The target was Mini-ribonuclease 3 from Clostridiaceae: MDFSLLKGRFNNNDVRQINPLVLAYVGDAIYEVFIRTHLVEKNTEMSVHKLHKECIQFVKAHAQSEFIKKLEDKLTEEEIYFFKRGRNSKSATTPKNADIQEYRFATGFEALIGFLYLTNQIERLEYLLNTIVQIHDNGGV

The starting binder was this nanobody, numbered sequentially along its chain: QVQLQESGGGLVQAGGSLRLSCAASGNSSALDYMGWYRQAPGKEREFVAAIYGRGGTNYADSVKGRFTISRDNAKNTVYLQMNSLKPEDTAVYYCASDFRTYWGQGTQVTVSS

Folding the sequences together gives this model.
């Protein structure tokens, strides 16, 4: 999918000025589009209800937190920077007594995806997302 | 605040073994996620192995089957068992945690042929 038809592209310096929660806002949507497309491609006859249940296994905070930990060795220093900005951001809606560390890691994961998308690093984004699928298929995160 | 201290480096003949240790102290959540990196002279620092809080591991292709990463949670220590060492394994080995935020000082491993 080519998103270059959207107005404007960010260079990496411009995106450093964007609130990391805004990056995560974009990344959340992009990640879900990728996962839903992947699941449909592999399961062309699966019901929407079953597709939704499978999608949750990829997009829930616990899964995102585990995926980013298993991706660490593949991340560049710049990608780690954006992950940490998202992870270290304070949210006004932090869940009480829930896995706050998992929610923070998930936010960092989504901020990384948002960074890659907004800077048009589509090949890199596809590499990381395909790696997540392989991790899930082999280990069942 | 996390402090990391490597030990166990040295000189070894090709085919030999070494065990590296990384003693860690500080914030326990930053220690759930630890790894080894290495840097040969004139080269970029590269990933070697990582261990996750639940015991999952990951290895660089160049060391799979020869190196084993493990953890002693009671001692807050991560180990790298290096077997079947080759001259190309010669490098300074660094322990790292928290997505490469904290680094140890490094320990030299030299493998002679």
């Amino acid at each position: 999918m080519d998103f270059s038809l959207l107005k404007g592209r960010f260079n990496n310096n411009d995106v450093r000025q964007i609130n990391p929660l805004v990056l995560a806002y974009v990344g959340d949507a992009i990640y879900e589009v990728f996962i839903r497309t992947h699941l449909v491609e592999k399961n062309t006859e699966m019901s929407v209800h079953k597709l939704h249940k499978e999608c949750i296994q990829f997009v829930k905070a616990h899964a995102q937190s585990e995926f980013i930990k298993k991706l660490e060795d593949k991340l560049t220093e710049e990608e780690i920077y954006f992950f940490k900005r998202g992870r270290n951001s304070k949210s006004a809606t932090t869940p009480k007594n829930a896995d706050i560390q998992e929610y923070r890691f998930a936010t960092g994961f989504e901020a990384l995806i948002g960074f890659l998308y907004l800077t048009n690093q589509i090949e890199r984004l596809e590499y990381l997302l395909n790696t997540i699928v392989q991790i899930h298929d082999n280990g069942g995160v | 605040q996390v402090q990391l201290q490597e030990s166990g480096g040295g000189l070894v003949q090709a085919g030999g073994s070494l065990r590296l240790s990384c003693a860690a102290s500080g914030n326990s959540s930053a220690l759930d996620y630890m790894g080894w990196y290495r840097q040969a002279p004139g080269k970029e620092r590269e990933f070697v192995a990582a261990i996750y809080g639940r015991g999952g591991t990951n290895y660089a292709d160049s060391v799979k089957g020869r190196f084993t990463i493990s953890r002693d949670n009671a001692k807050n220590t991560v180990y790298l068992q290096m077997n079947s060492l080759k001259p190309e394994d010669t490098a300074v080995y660094y322990c790292a945690s928290d997505f490469r935020t904290y680094w140890g000082q490094g320990t030299q491993v030299t493998v002679s042929s």

All structures and binding effects here were model predictions, and experiments might show something different.

## Variant 1

We began with Y to H at position 33, D to G at 98 and R to W at 100. In the binder's CDR1, Y33 touched target K69 and E72. In CDR3, D98 and R100 formed salt bridges with target R87 and E77, respectively.

Predicted affinity stood far below that of the starting design, which remained the running best. The model could not place the variant reliably, perhaps because both bridges were gone.

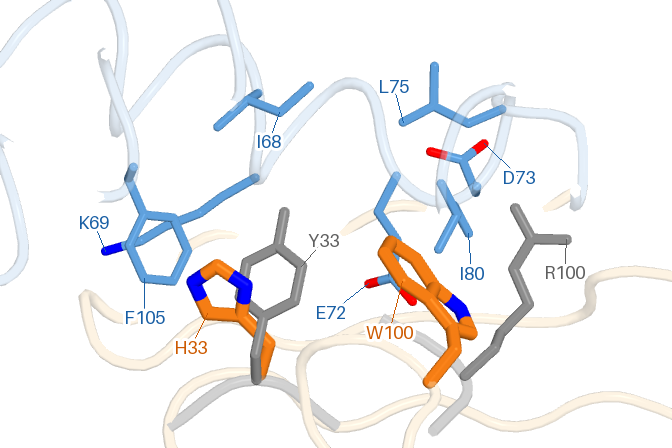
R to W at position 100 and Y to H at 33, overlaid on the earlier pose near target K69, E72 and I80, with old side chains gray, new ones orange and target residues blue. Dashes in these pictures mark polar contacts in a single prediction; only those that persist from model to model count as bonds in the text.

## Variant 2

Y to H at position 33 returned, with R to S at 54 and N to L at 58 in CDR2. Binder R54 had no lasting contact, while N58 hydrogen-bonded to target D73.

The prediction came out better, making this the running best. Binder H33 gained a hydrogen bond to target E72, S54 stayed free, L58 grazed target K70 and D73, and F99 lost its backbone bond to target K84. The new bond may have helped, though no substitution was isolated.

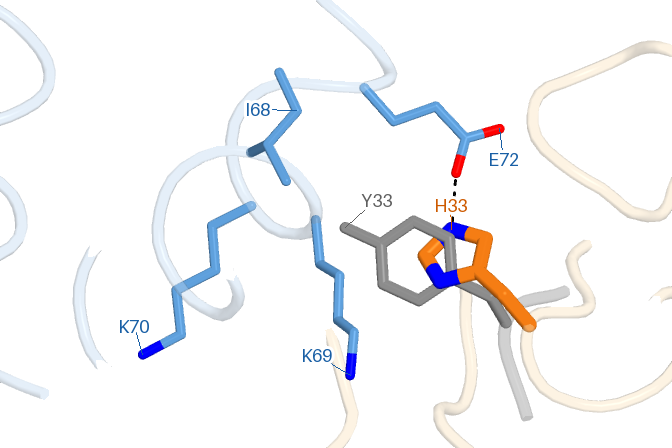
Y to H at position 33, near target K69 and E72.

## Variant 3

D to F at position 98 replaced the binder's partner for target R87. As modeled, this appeared to impair binding severely, leaving no dependable pose. Phenylalanine cannot form a salt bridge, so the acid probably mattered.

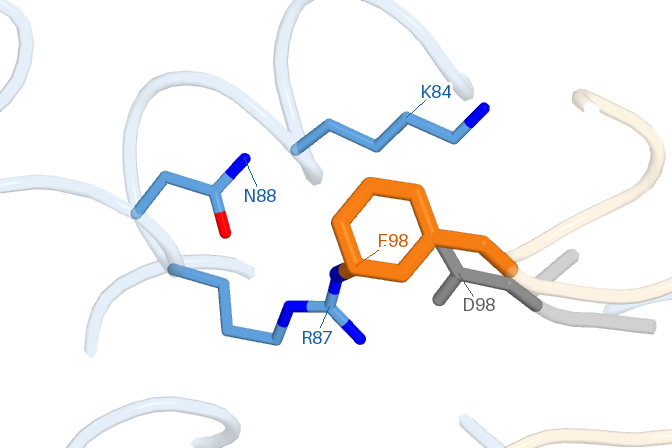
D to F at position 98, near target K84 and R87.

## Variant 4

Next came Y to H at position 52, F to I at 99 and R to S at 100. Binder Y52 rested on target K69, and F99 nestled among target I68, I80, F83 and F105. Besides its bridge, binder R100 hydrogen-bonded to the target backbone at E72 and L75.

Computed affinity fell far below the running best, with no clear placement. Smaller side chains plausibly sacrificed both packing and charge pairing.

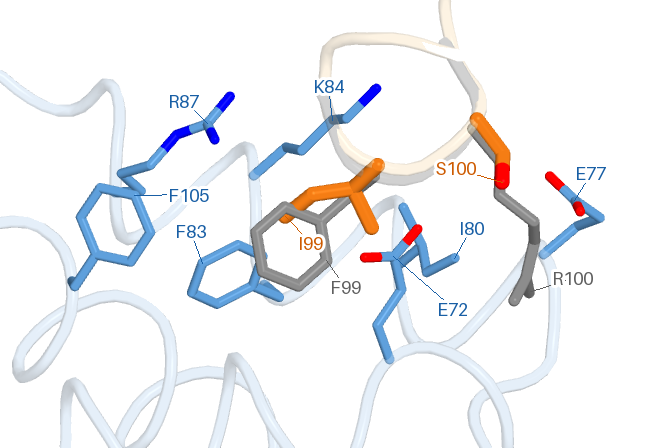
F to I at position 99 and R to S at 100, overlaid on the earlier pose near target E77 and F83.

## Variant 5

R to Y at position 100 changed only the arginine bridging to target E77. Against the running best, the prediction was worse, and the pose uncertain. A neutral ring presumably could not replace the charged group.

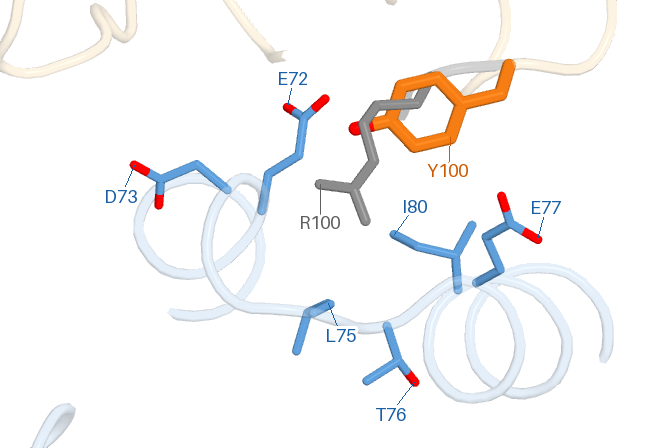
R to Y at position 100, near target L75 and E77.

## Variant 6

This variant combined H to K at position 33, L to M at 58 and D to V at 98. The old residues had, respectively, bonded to target E72, brushed K70 and D73, and paired with R87.

The modeled combination appeared to weaken binding greatly and gave no trustworthy structure. Losing the aspartate was one likely cause.

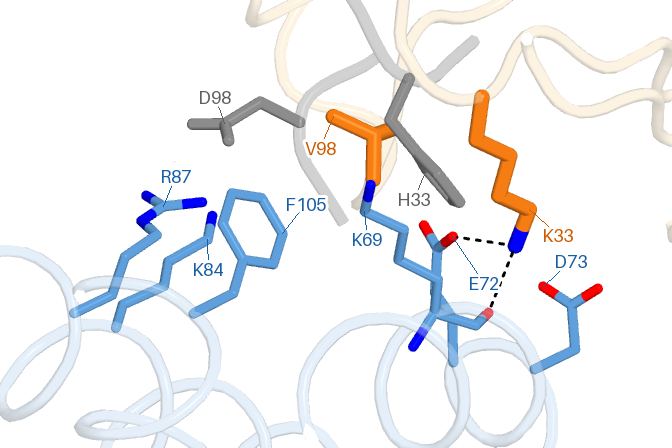
H to K at position 33 and D to V at 98, near target E72 and R87.

## Variant 7

Within CDR3, D to F at position 98, F to L at 99 and R to K at 100 replaced both bridging residues and the ring between them.

Expected affinity stood far below the running best, and the contacts were unresolved. Lysine kept the charge, but the substitution at 98 had already fared badly alone.

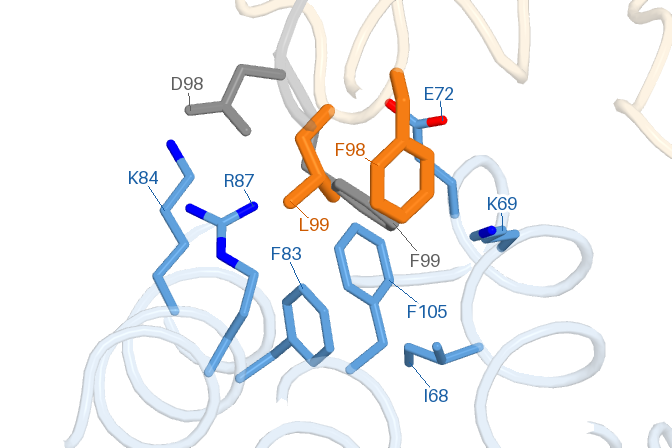
F to L at position 99 and D to F at 98, near target F83 and R87.

## Variant 8

The same residues, facing target R87, the hydrophobic patch and E77, underwent D to N at position 98, F to L at 99 and R to I at 100.

Compared with the running best, the prediction was much worse, without a settled pose. Asparagine resembles aspartate in shape, but the loop had lost both charges and its central ring, any of which might have mattered.

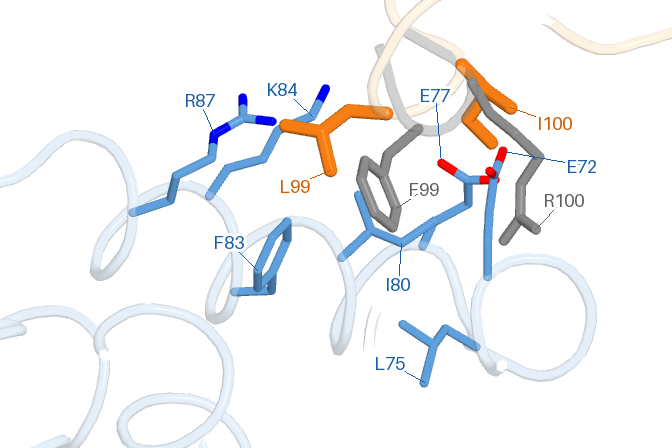
F to L at position 99 and R to I at 100, overlaid on the earlier pose near target E77 and I80.

## Variant 9

The substitutions were S to H at position 29, Y to R at 59 and F to W at 99. Binder S29 in CDR1 and Y59 in CDR2 made no persistent contacts, while F99 occupied the hydrophobic patch.

In the model, these appeared to enhance binding, and all were carried forward. Binder H29 and R59 remained unengaged. W99 kept the old packing and added packing and a backbone hydrogen bond with target K84. Binder F47, Y52 and L58 gained contacts with target E72, while H33 left target K69 and R100 lost its bonds to the target backbone. The larger ring may have filled the patch better, though it was never tested alone.

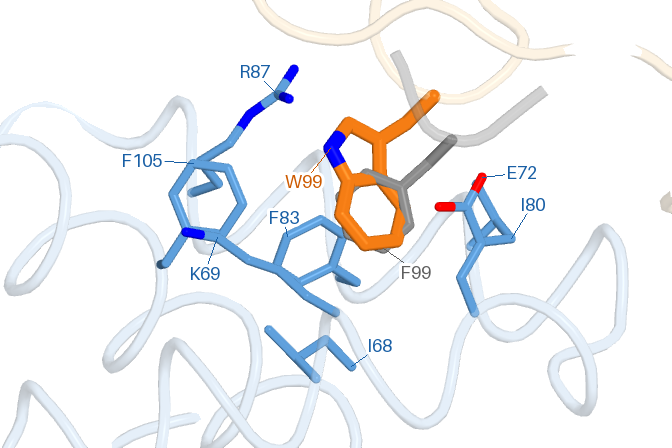
F to W at position 99, near target I68, I80, F83 and F105.

## Variant 10

R to K at position 100 exchanged the partner of target E77 for another positive residue. Predicted affinity dropped far below the running best, and no convincing pose emerged. Charge alone seemed insufficient, perhaps because arginine reaches farther and offers more hydrogen-bond donors.

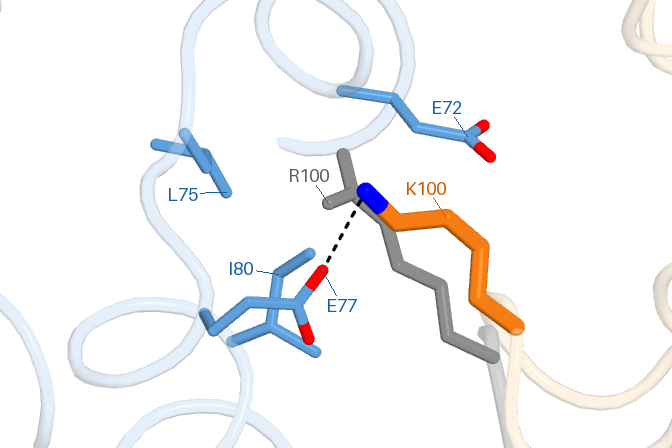
R to K at position 100, near target E77 and I80.

## Variant 11

L to F at position 58 came with D to T at 98 and R to S at 100. Binder L58 lay against target E72 and D73, and the others held the salt bridges.

Relative to the running best, the computed result was far worse. Placement was uncertain, and the probable cost of removing both bridges obscured any effect at 58.

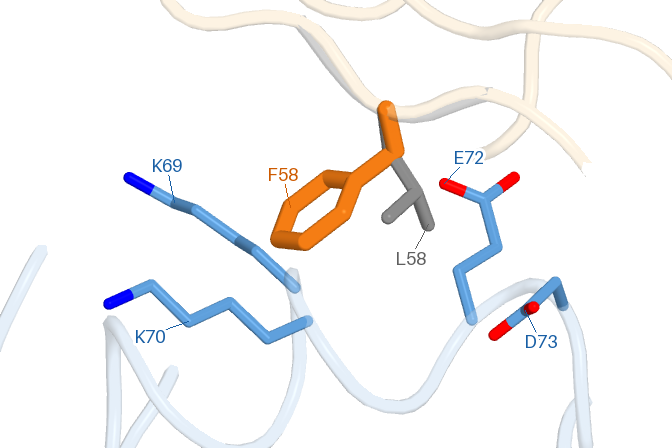
L to F at position 58, overlaid on the earlier pose near target E72 and D73.

## Variant 12

A to S at position 50 altered a CDR2 residue that only skimmed target E72. The modeled substitution appeared to strengthen binding, giving a new running best.

Binder S50 hydrogen-bonded to target E72 and R100 settled against target I80, although Y52 lost its hydrogen bonds to target E72 and the K69 backbone. A small hydroxyl probably suited the nearby carboxylate without crowding it.

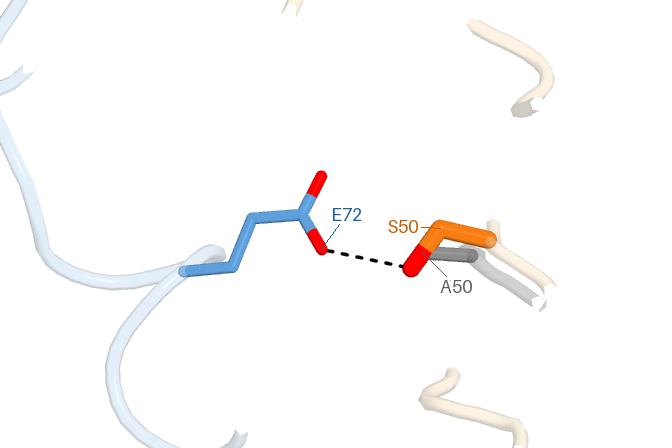
A to S at position 50, beside target E72.

## Variant 13

Here we had H to N at position 33, S to R at 50 and Y to E at 52. Binder H33 and S50 bonded to target E72, and Y52 leaned on target K69.

Predicted affinity lay far below the running best, with no reliable arrangement. The new charges looked complementary, but arginine may have been too bulky, or the lost rings important.

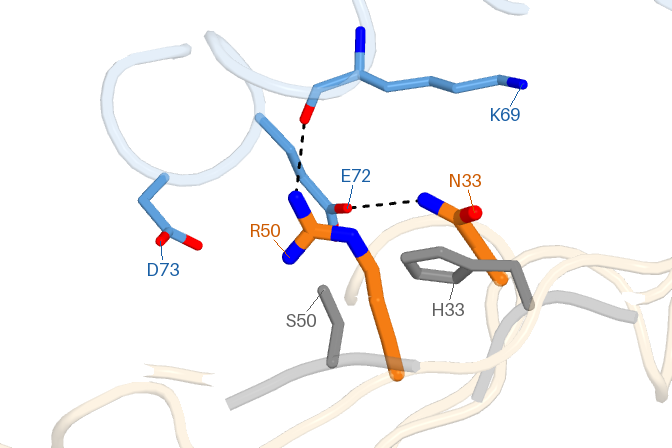
S to R at position 50 and H to N at 33, near target K69 and E72.

## Variant 14

S to A at position 50 and S to R at 54 restored earlier residues, alongside W to P at 99. Binder S50 bonded to target E72, S54 was free, and W99 covered the hydrophobic patch.

Set against the running best, the prediction was much worse, and the pose undetermined. Proline lacks both the indole and a backbone NH, making it the likeliest cause.

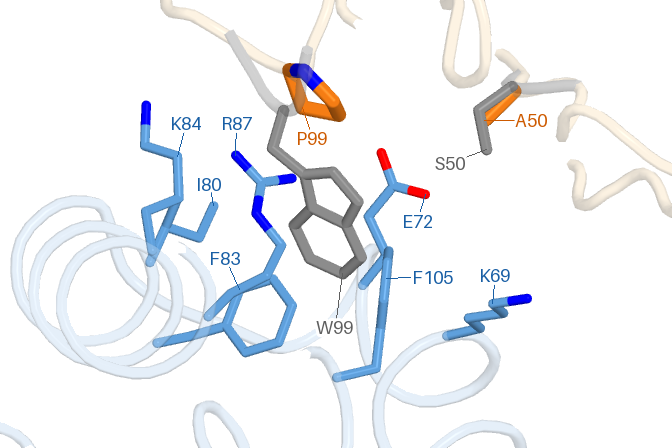
W to P at position 99 and S to A at 50, overlaid on the earlier pose near target E72 and F83.

## Variant 15

H to Q at position 33 replaced a ring that pressed against target E72 and hydrogen-bonded to it. As modeled, binding appeared essentially unaffected, so the running best kept histidine.

Binder Q33 retained the bond without the packing, and Y52 gained contact with target F105. The hydrogen bond may have mattered more than the ring.

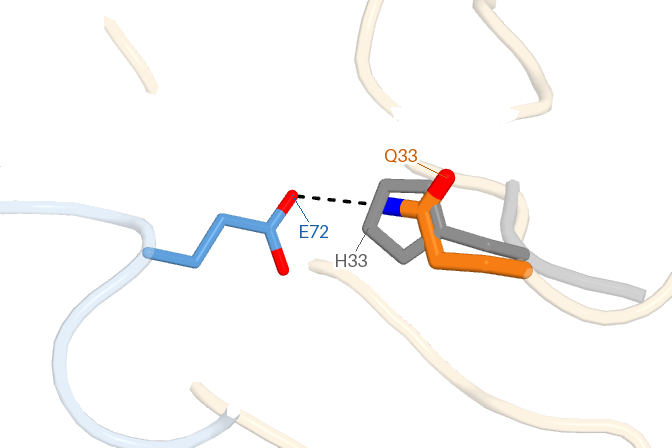
H to Q at position 33, beside target E72.

## Variant 16

S to P at position 50, W to F at 99 and R to K at 100 changed the partners of target E72, the hydrophobic patch and E77.

Computed affinity stood far below the running best, without a credible pose. Lysine had already been costly alone, and losing the hydroxyl and larger ring may have added to that.

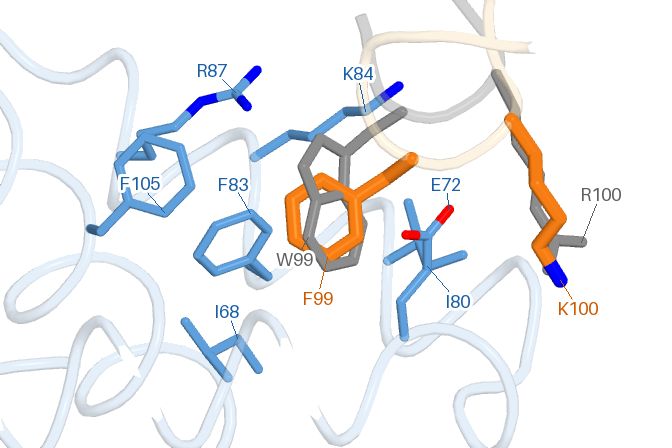
W to F at position 99 and R to K at 100, near target I80, F83 and F105.

## What the target favored

Variant 12 was the overall best, predicted to bind far better than the start, with moderate confidence in its interface: QVQLQESGGGLVQAGGSLRLSCAASGNSHALDHMGWYRQAPGKEREFVASIYGSGGTLRADSVKGRFTISRDNAKNTVYLQMNSLKPEDTAVYYCASDWRTYWGQGTQVTVSS

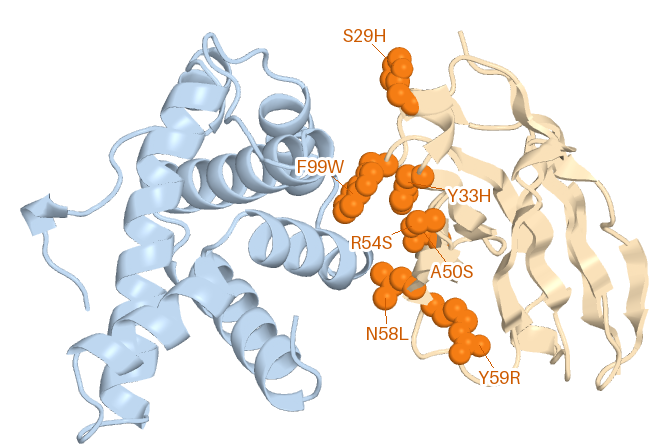
The whole final complex, with the target pale blue, the binder pale orange and side chains differing from the start as orange spheres.

The predictions favored a large aromatic residue at binder position 99, tryptophan in the best design, against target I68, I80, F83 and F105. Flanking it, they favored aspartate at 98 for target R87 and arginine at 100 for target E77, while binder T101 hydrogen-bonded to target K84.

Around target E72, they favored neutral hydrogen-bond donors on the binder: serine at 50 and histidine or glutamine at 33, joined by the unvaried framework residue Y37. Binder F47, Y52 and L58 supplied nearby packing.

The clearest thing to avoid was replacing either bridging residue, even arginine with lysine. Nonaromatic residues at 99 and new charges at 33, 50 or 52 also accompanied poor predictions, although only in combinations that left their separate effects unknown.